# Reshaping a minibinder against a TACK group transcriptional regulator

Target, a transcriptional regulator from the TACK group (possibly a single domain of it): MDKDLTFFDSKGKFKILRILLKENEINISALLKRTKISYKFVERYLTELEKEGLIRQKRFGKIRIISLEDNKVTRILRDFFTELEDVEEENYIKGYA

Starting minibinder: MKRRFVRLVRRFVRPVIAYFREQLEDGDFDYNREAEEFIEEFEDYAEGEDDEEAIREFALSLGIRFILRLIREARRRLQ

In silico complex, binder last:
């Protein structure tokens, strides 16, 4: 019932945003390769994320760079991501040491 | 460890709600209820999961979903 929550928009947008939170920016070719989402759906998600104020796009000829926007919402997300990564990620040895 | 993730999730929702409440004034949307449902979903998942990496990834995915949900609601109201 609710297992693939918002399959056709939230899931794809989540994949894109997770990459941008980890790497800050990525070119379109690498984004397509890593998400394995068709270019048609990626284009729609990028357009929607841009309208939602979460990403921006820069074009340099045929090179397209996607980056996380810089605003209050994305700063809150970045802080959350950083805090999640800091929860013993670097020092944790699962159940054995 | 699970308690630290739960604390971070709870801390995350406060500034998100503050931002959207400021942007949309009062409105009819119950931000507190939405946040509590989000937190409950995380807690239920974390209770049954022992893999720290899975818990971290789920927290992030829920956080993003929460923000997208609020943005979508905000845009719906402005129509």

Every structure and every change in binding described here is a computer prediction, with nothing measured in the lab.

## The target's L84 patch and R18

In round 1, the binder substitutions L8→N + A59→D are predicted to diminish binding sharply. Originally, L8 in helix 1 rests on target E83 and L84, and A59 in helix 3 meets the same L84. The variant has no reliable bound arrangement. Polar groups are costly to bury against a leucine, which probably explains the loss, though either change could be responsible. The starting design remains the parent, the best design so far and the basis for the next round.

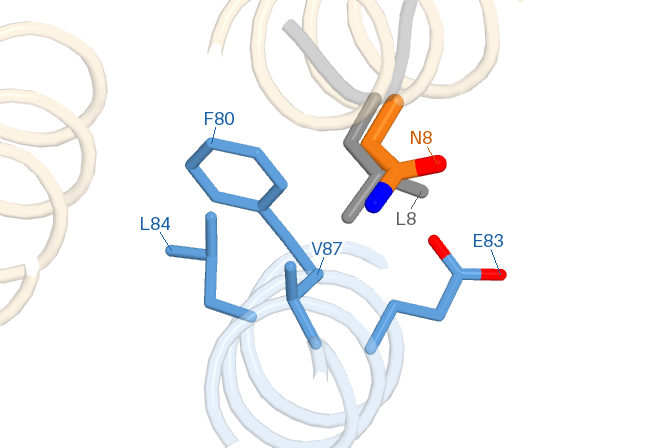
L8→N overlaid on the parent's pose near target F80, E83, L84 and V87, with the old side chain gray, the new one orange and target residues blue. Each close-up shows one of several predicted models, with close polar atoms joined by dashes; the description keeps to bonds found in a majority of the models.

Round 2 brings D51→S + S61→D, and predicted affinity rises. Binder position 51 lies in a loop and makes no lasting contact with the target in either form. In helix 3, D61 keeps the serine's contact with target F14 and adds a salt bridge to target R18. That charge pairing is the likelier source of the gain. Both substitutions are carried into the new parent.

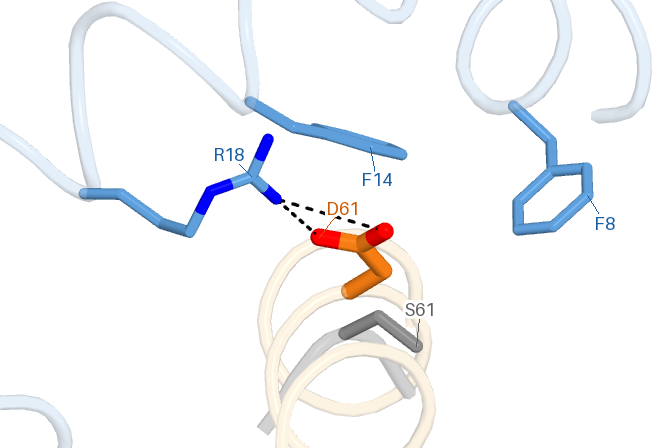
S61→D beside target F8, F14 and R18.

With E53→Y + L60→W, round 3 underperforms badly in silico. Neither residue at binder position 53 engages the target steadily. L60 sits among target R18, L21, F81 and L84, and tryptophan keeps these neighbors while also reaching F80. Other contacts disappear, however, including binder I64 with target L77 and binder R56 with target E85. The large ring may wedge helix 3 away from the surface.

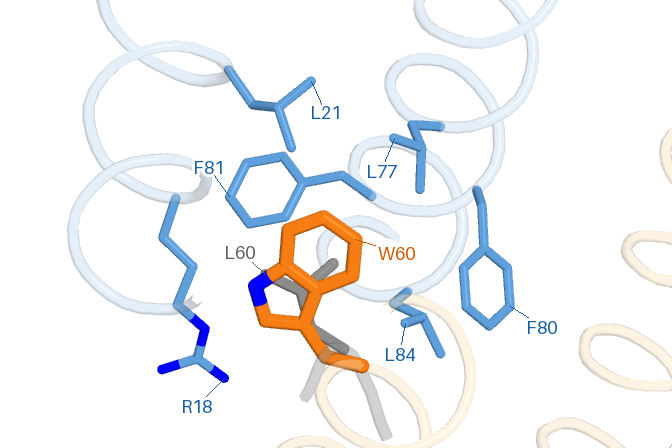
L60→W among target R18, L21, L77, F80, F81 and L84.

The round 4 pair, R56→F + R65→A, is expected to hurt binding. Binder R56 lies along target L84, E85 and E88, forming a hydrogen bond to the L84 backbone and a salt bridge with E88. Phenylalanine adds contact with target F81 but can make neither polar link. At position 65, a glancing touch on target F14 gives way to contact with F7. Binder E57 also loses its salt bridge to target R18, so the cost may extend beyond the substituted sites.

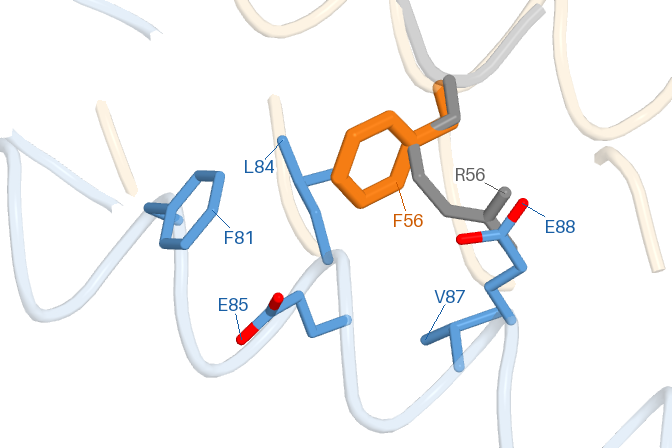
R56→F next to target F81, L84, E85, V87 and E88.

## From the target's K13 to I76 and L77

Round 5 tries L8→I + L68→E, which is predicted to boost binding. Binder I8 stays hydrophobic, retains target E83 and L84, and extends to F80. In helix 3, L68 rests on target E52; glutamate keeps that contact and forms a salt bridge with target K13, although it brings a negative charge close to E52. Better packing, the new charge pair or both could account for the gain. This variant becomes the parent.

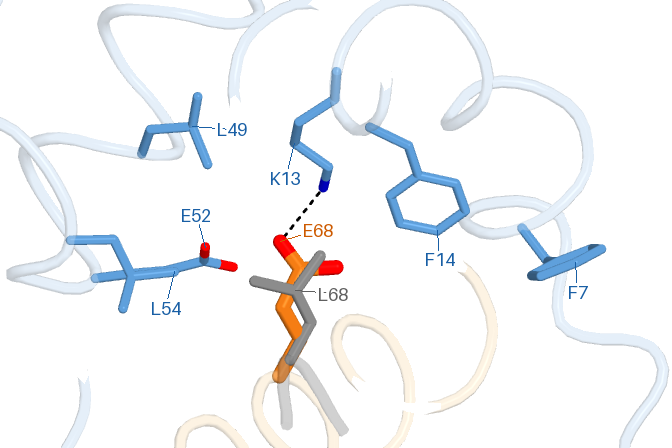
L68→E with target F7, K13, F14, L49, E52 and L54.

Predicted affinity falls in round 6, with Y19→E + I64→L. Binder Y19, in helix 1, covers target K72 and V73, whereas glutamate reaches only K72 and makes no salt bridge with it. L64 touches the same target residues as I64, namely F14, L17 and L77, and binder R65 gains contact with F14. Uncovering V73 is a plausible cost, but leucine's different branching could also matter.

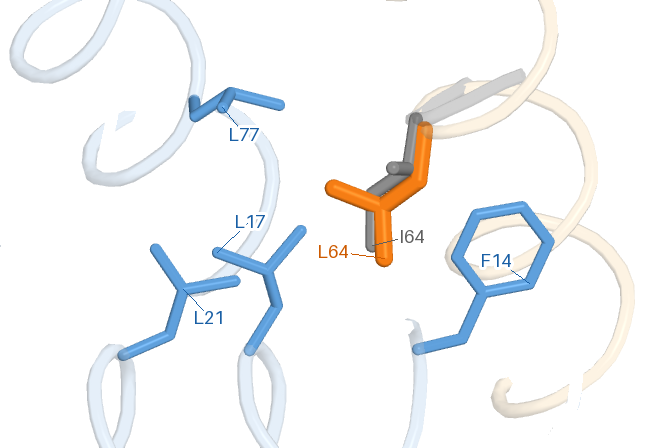
I64→L facing target F14, L17, L21 and L77.

In round 7, I67→K + R75→Q proves far inferior by the computed score. Binder I67 lies against the nonpolar V73 and L77 of the target, while R75 only grazes target K51 and E52. No convincing complex emerges for the variant. The lysine is the stronger suspect, since its charge would have to shed water to enter a hydrophobic patch.

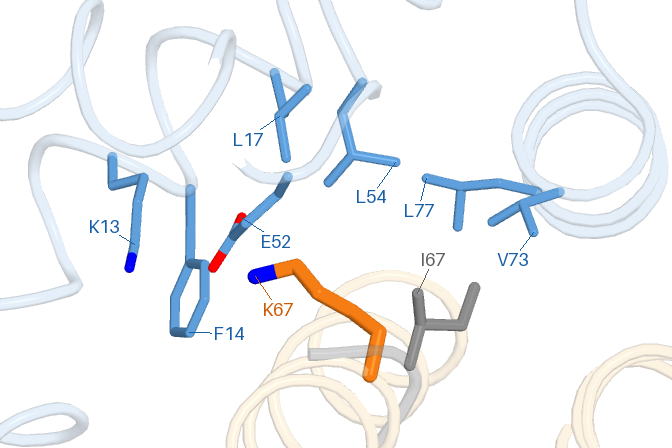
I67→K overlaid on the parent's pose near target K13, F14, L17, E52, L54, V73 and L77.

For round 8, F12→I + E53→K is expected to hurt binding severely. The ring of binder F12 spans target I76, L77 and F80, and isoleucine offers a smaller surface with no flat face. Lysine at 53 should in principle relieve the repulsion between binder E53 and target E88, yet the variant cannot be docked with confidence. Losing the ring seems the more likely cause.

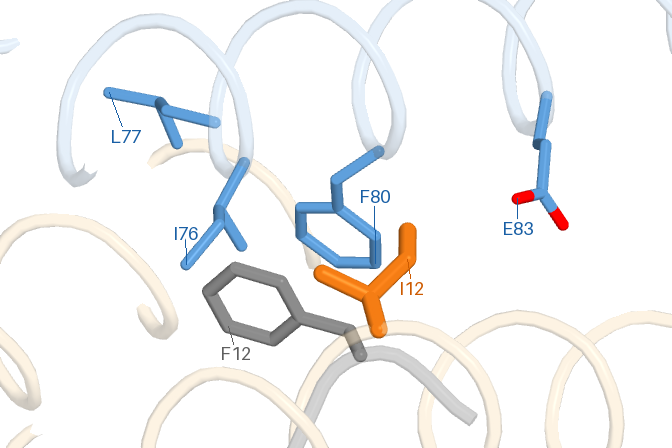
F12→I overlaid on the parent's pose by target I76, L77, F80 and E83.

Round 9, P15→R + I64→L, underperforms the parent in silico. Arginine keeps the helix 1 proline's contact with target I76 and adds a salt bridge to target D79, while L64 again keeps the isoleucine's neighbors. Elsewhere, binder E57 loses its bridge to target R18 and binder R4 parts from target E90. One new salt bridge therefore need not bring a net gain. The leucine, shared with round 6, may also contribute.

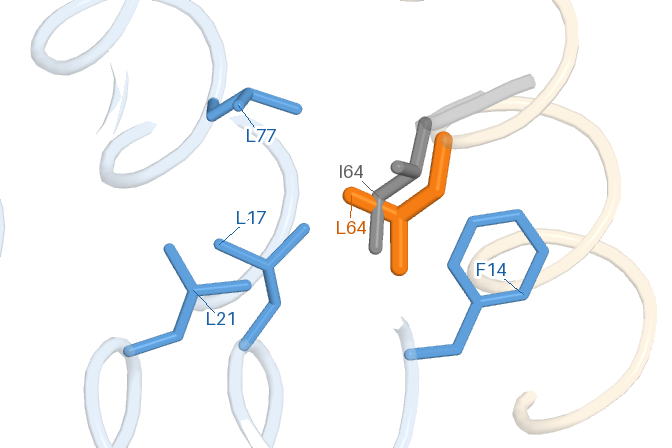
I64→L with target F14, L17, L21 and L77 around it.

## The hydrophobic face and its charged border

Round 10 combines I8→N + E68→A, and predicted affinity drops steeply. Asparagine replaces the binder's nonpolar contact with target F80, E83 and L84, and alanine cannot form the salt bridge to target K13. The binder no longer settles into a dependable pose. Earlier parents docked without that bridge, and N8 also featured in round 1, so the evidence leans toward position 8 needing a hydrophobic residue.

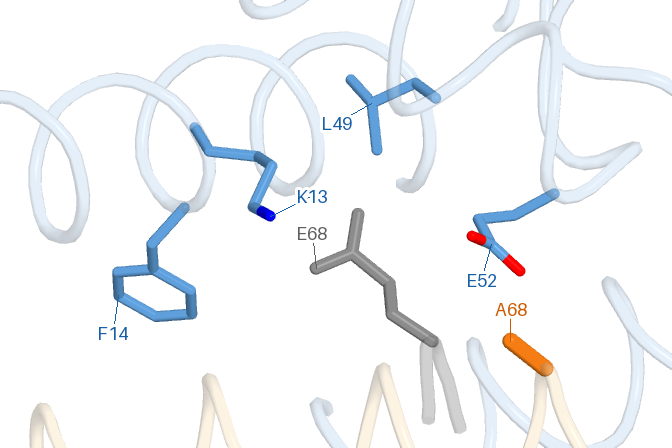
E68→A near target K13, F14, L49 and E52.

In round 11, E53→L + D61→S is predicted to diminish binding. Leucine removes the binder's negative charge near target E88 but finds no stable contact of its own. Serine still touches target F14 and gives up the salt bridge with R18. Because this reverses one substitution from round 2, it supports a role for D61, although the change at 53 prevents a clean test.

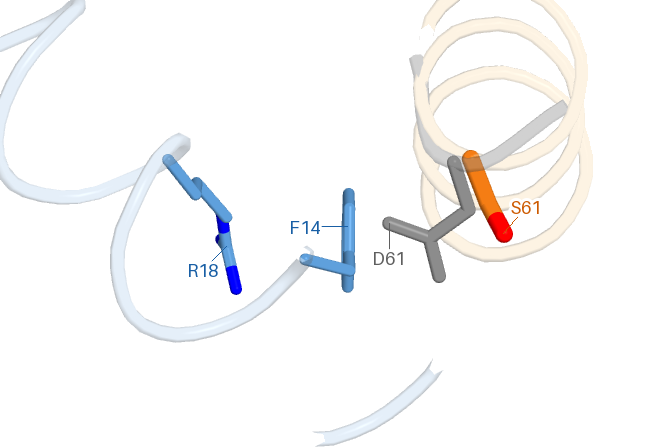
D61→S beside target F14 and R18.

The variant from round 12, I64→L + I67→R, underperforms by a wide margin in silico. In the parent, these two isoleucines together cover target F14, L17, V73 and L77; the variant's placement is too uncertain to read contacts from. Both earlier L64 variants still docked, which points toward R67. Like the lysine in round 7, it would push a positive charge against V73 and L77.

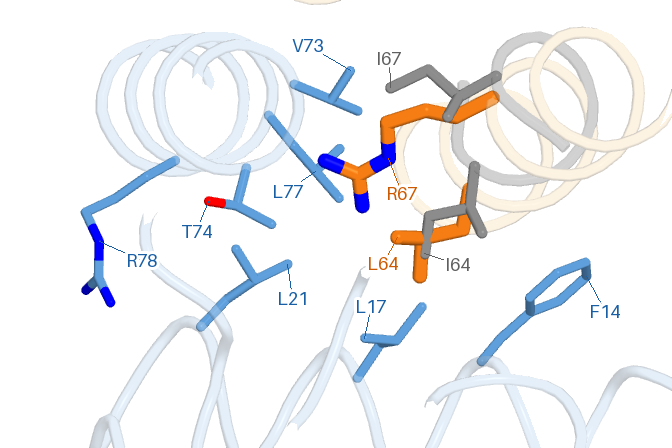
I64→L + I67→R overlaid on the parent's pose near target F14, L17, L21, V73, L77 and R78.

Round 13 introduces R11→K + F12→E and is expected to hurt binding greatly. Binder R11 forms a salt bridge with target E83, which lysine could in principle preserve. Glutamate at 12 is a more drastic change, putting an acid where a ring lay on target I76, L77 and F80. With no trustworthy complex to inspect, burial of that charge is a likely but unconfirmed explanation.

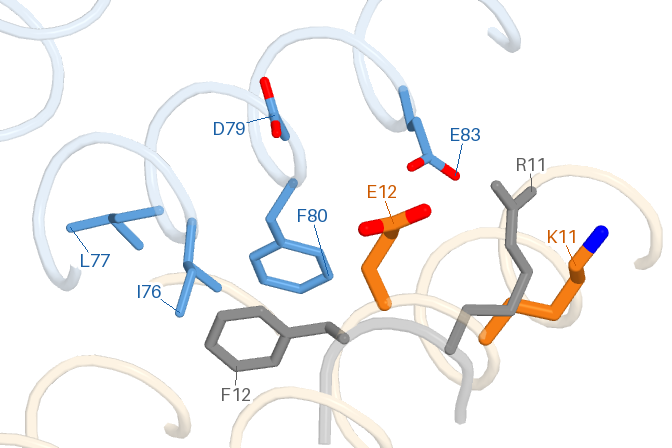
R11→K + F12→E overlaid on the parent's pose by target I76, L77, D79, F80 and E83.

After E41→D + R56→A in round 14, predicted affinity is essentially unchanged. Binder position 41, in helix 2, has no regular target partner before or after. Alanine at 56 only brushes target L84 and E88, giving up the arginine's hydrogen bond and salt bridge, and binder E53 is no longer close to target E88. R56 thus appears dispensable, which suggests that round 4 suffered from the added ring or from R65→A more than from losing those links. The parent is retained.

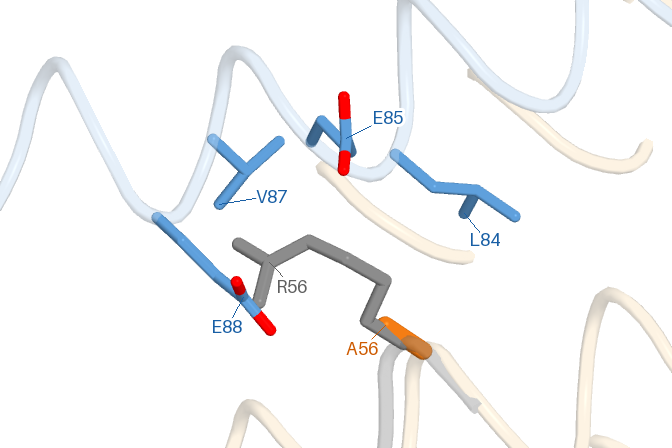
R56→A next to target L84, E85, V87 and E88.

## Around the target's F14, F80 and R18

Round 15 pairs I64→W + R65→A and is markedly inferior by the computed score. Tryptophan keeps target F14, L17 and L77, reaches K13, L49 and L54, and forms hydrogen bonds to S10, including its backbone. Alanine loses the contact that binder R65 makes with target F7. Meanwhile, binder F12 comes off target L77 and binder E57 off target R18. As in round 3, a bulky ring may gain local contacts while unseating the rest, although R65→A could share the blame.

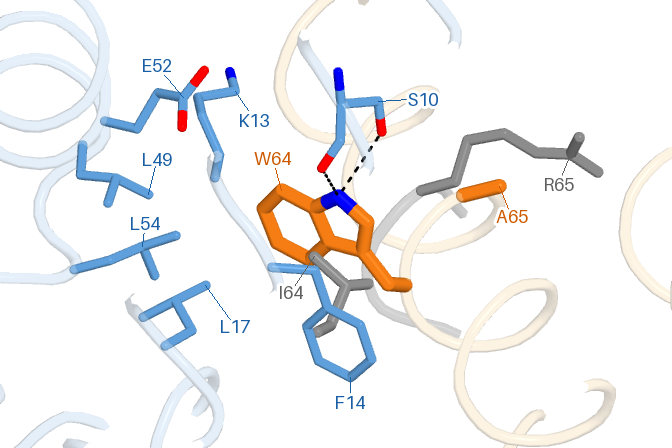
I64→W + R65→A with target S10, K13, F14, L17, L49, E52 and L54.

In round 16, F12→H + E53→R is predicted to diminish binding substantially. Histidine keeps a ring at binder position 12, but a smaller, more polar one that is probably ill suited to target I76, L77 and F80. Arginine at 53 could complement target E88, yet no credible binding pose results. As in round 8, the two effects cannot be separated.

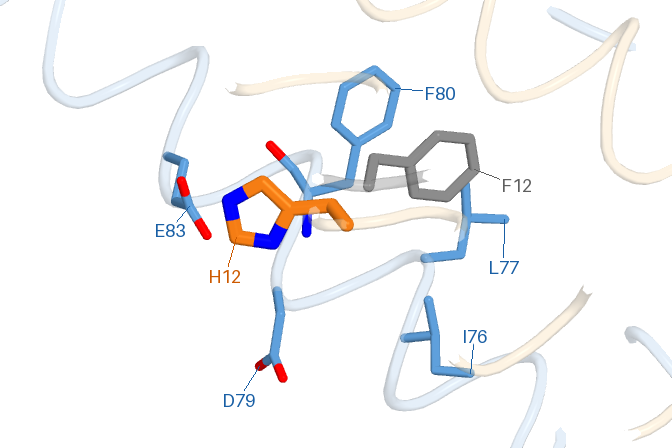
F12→H overlaid on the parent's pose near target I76, L77, D79, F80 and E83.

Predicted affinity falls a long way with I8→F + F12→L in round 17. In the parent, both of these helix 1 residues contact target F80, with I8 extending to L84 and F12 to I76 and L77. The substitutions keep both sites hydrophobic and in effect move the ring one turn along the helix, but the modelled complex becomes unreliable. Shape appears to matter here as well as hydrophobicity.

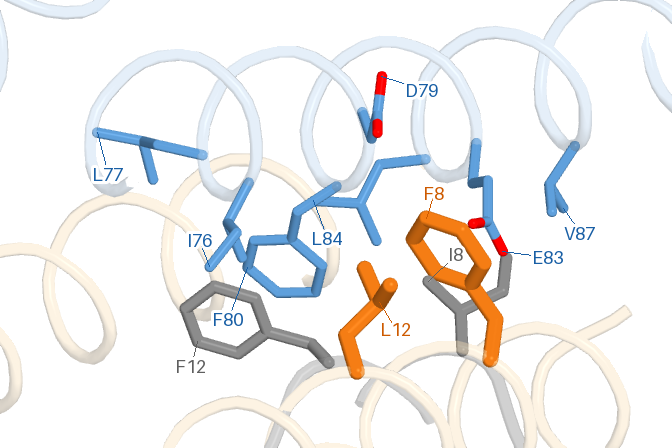
I8→F + F12→L overlaid on the parent's pose by target I76, L77, D79, F80, E83, L84 and V87.

Round 18 makes M1→N + E57→Y, which is expected to hurt binding. The binder's first residue just skims target N91 in either form. Tyrosine at 57 still lies against target R18 but cannot replace the glutamate's salt bridge, and binder R4 loses contact with target V87. The missing charge pair is the simplest explanation.

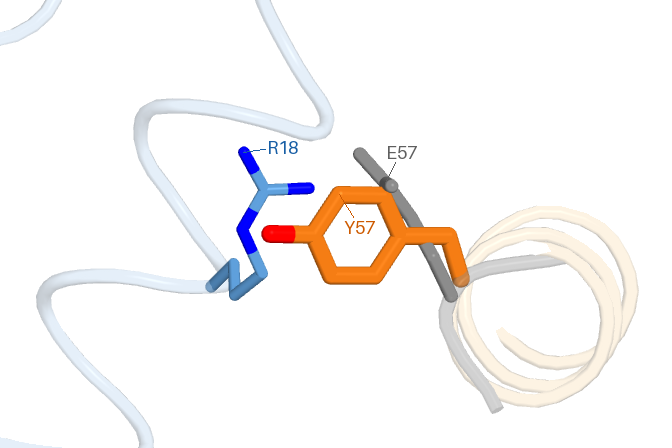
E57→Y beside target R18.

## The whole interface

The best design is the parent established in round 5, carrying L8→I + D51→S + S61→D + L68→E. It outperforms the starting design in silico, and its interface is predicted with confidence.

Final minibinder: MKRRFVRIVRRFVRPVIAYFREQLEDGDFDYNREAEEFIEEFEDYAEGEDSEEAIREFALDLGIRFIERLIREARRRLQ

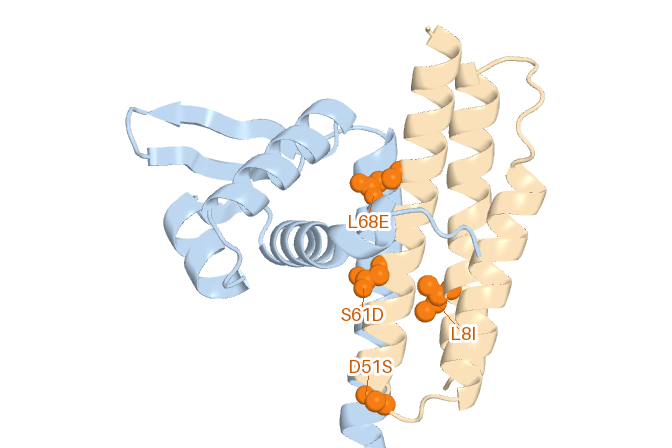
The final complex, with the target pale blue, the binder pale orange and side chains that differ from the start shown as orange spheres.

The predictions favor a closely fitted hydrophobic core, supplied by binder helices 1 and 3. Position 8 suits isoleucine or leucine near target L84, and position 12 suits phenylalanine across target I76, L77 and F80. Helix 3 does best with alanine at 59, leucine at 60 and isoleucine at 64 and 67, covering target F14, L17, L21, V73, L77, F81 and L84. Binder Y19 extends the cover over target V73.

Around that core, the predictions favor acids facing the target's basic residues: binder E57 and D61 toward R18, and binder E68 toward K13. Binder R56 appears optional despite its many contacts. Because every round changes two residues, each of these preferences is an inference.

The changes to avoid, by the same predictions, are polar or charged residues at binder positions 8, 12, 59 and 67, tryptophan at 60 or 64, and even conservative reshaping at 12 or 64. An added contact is promising only when the rest of the interface stays in place.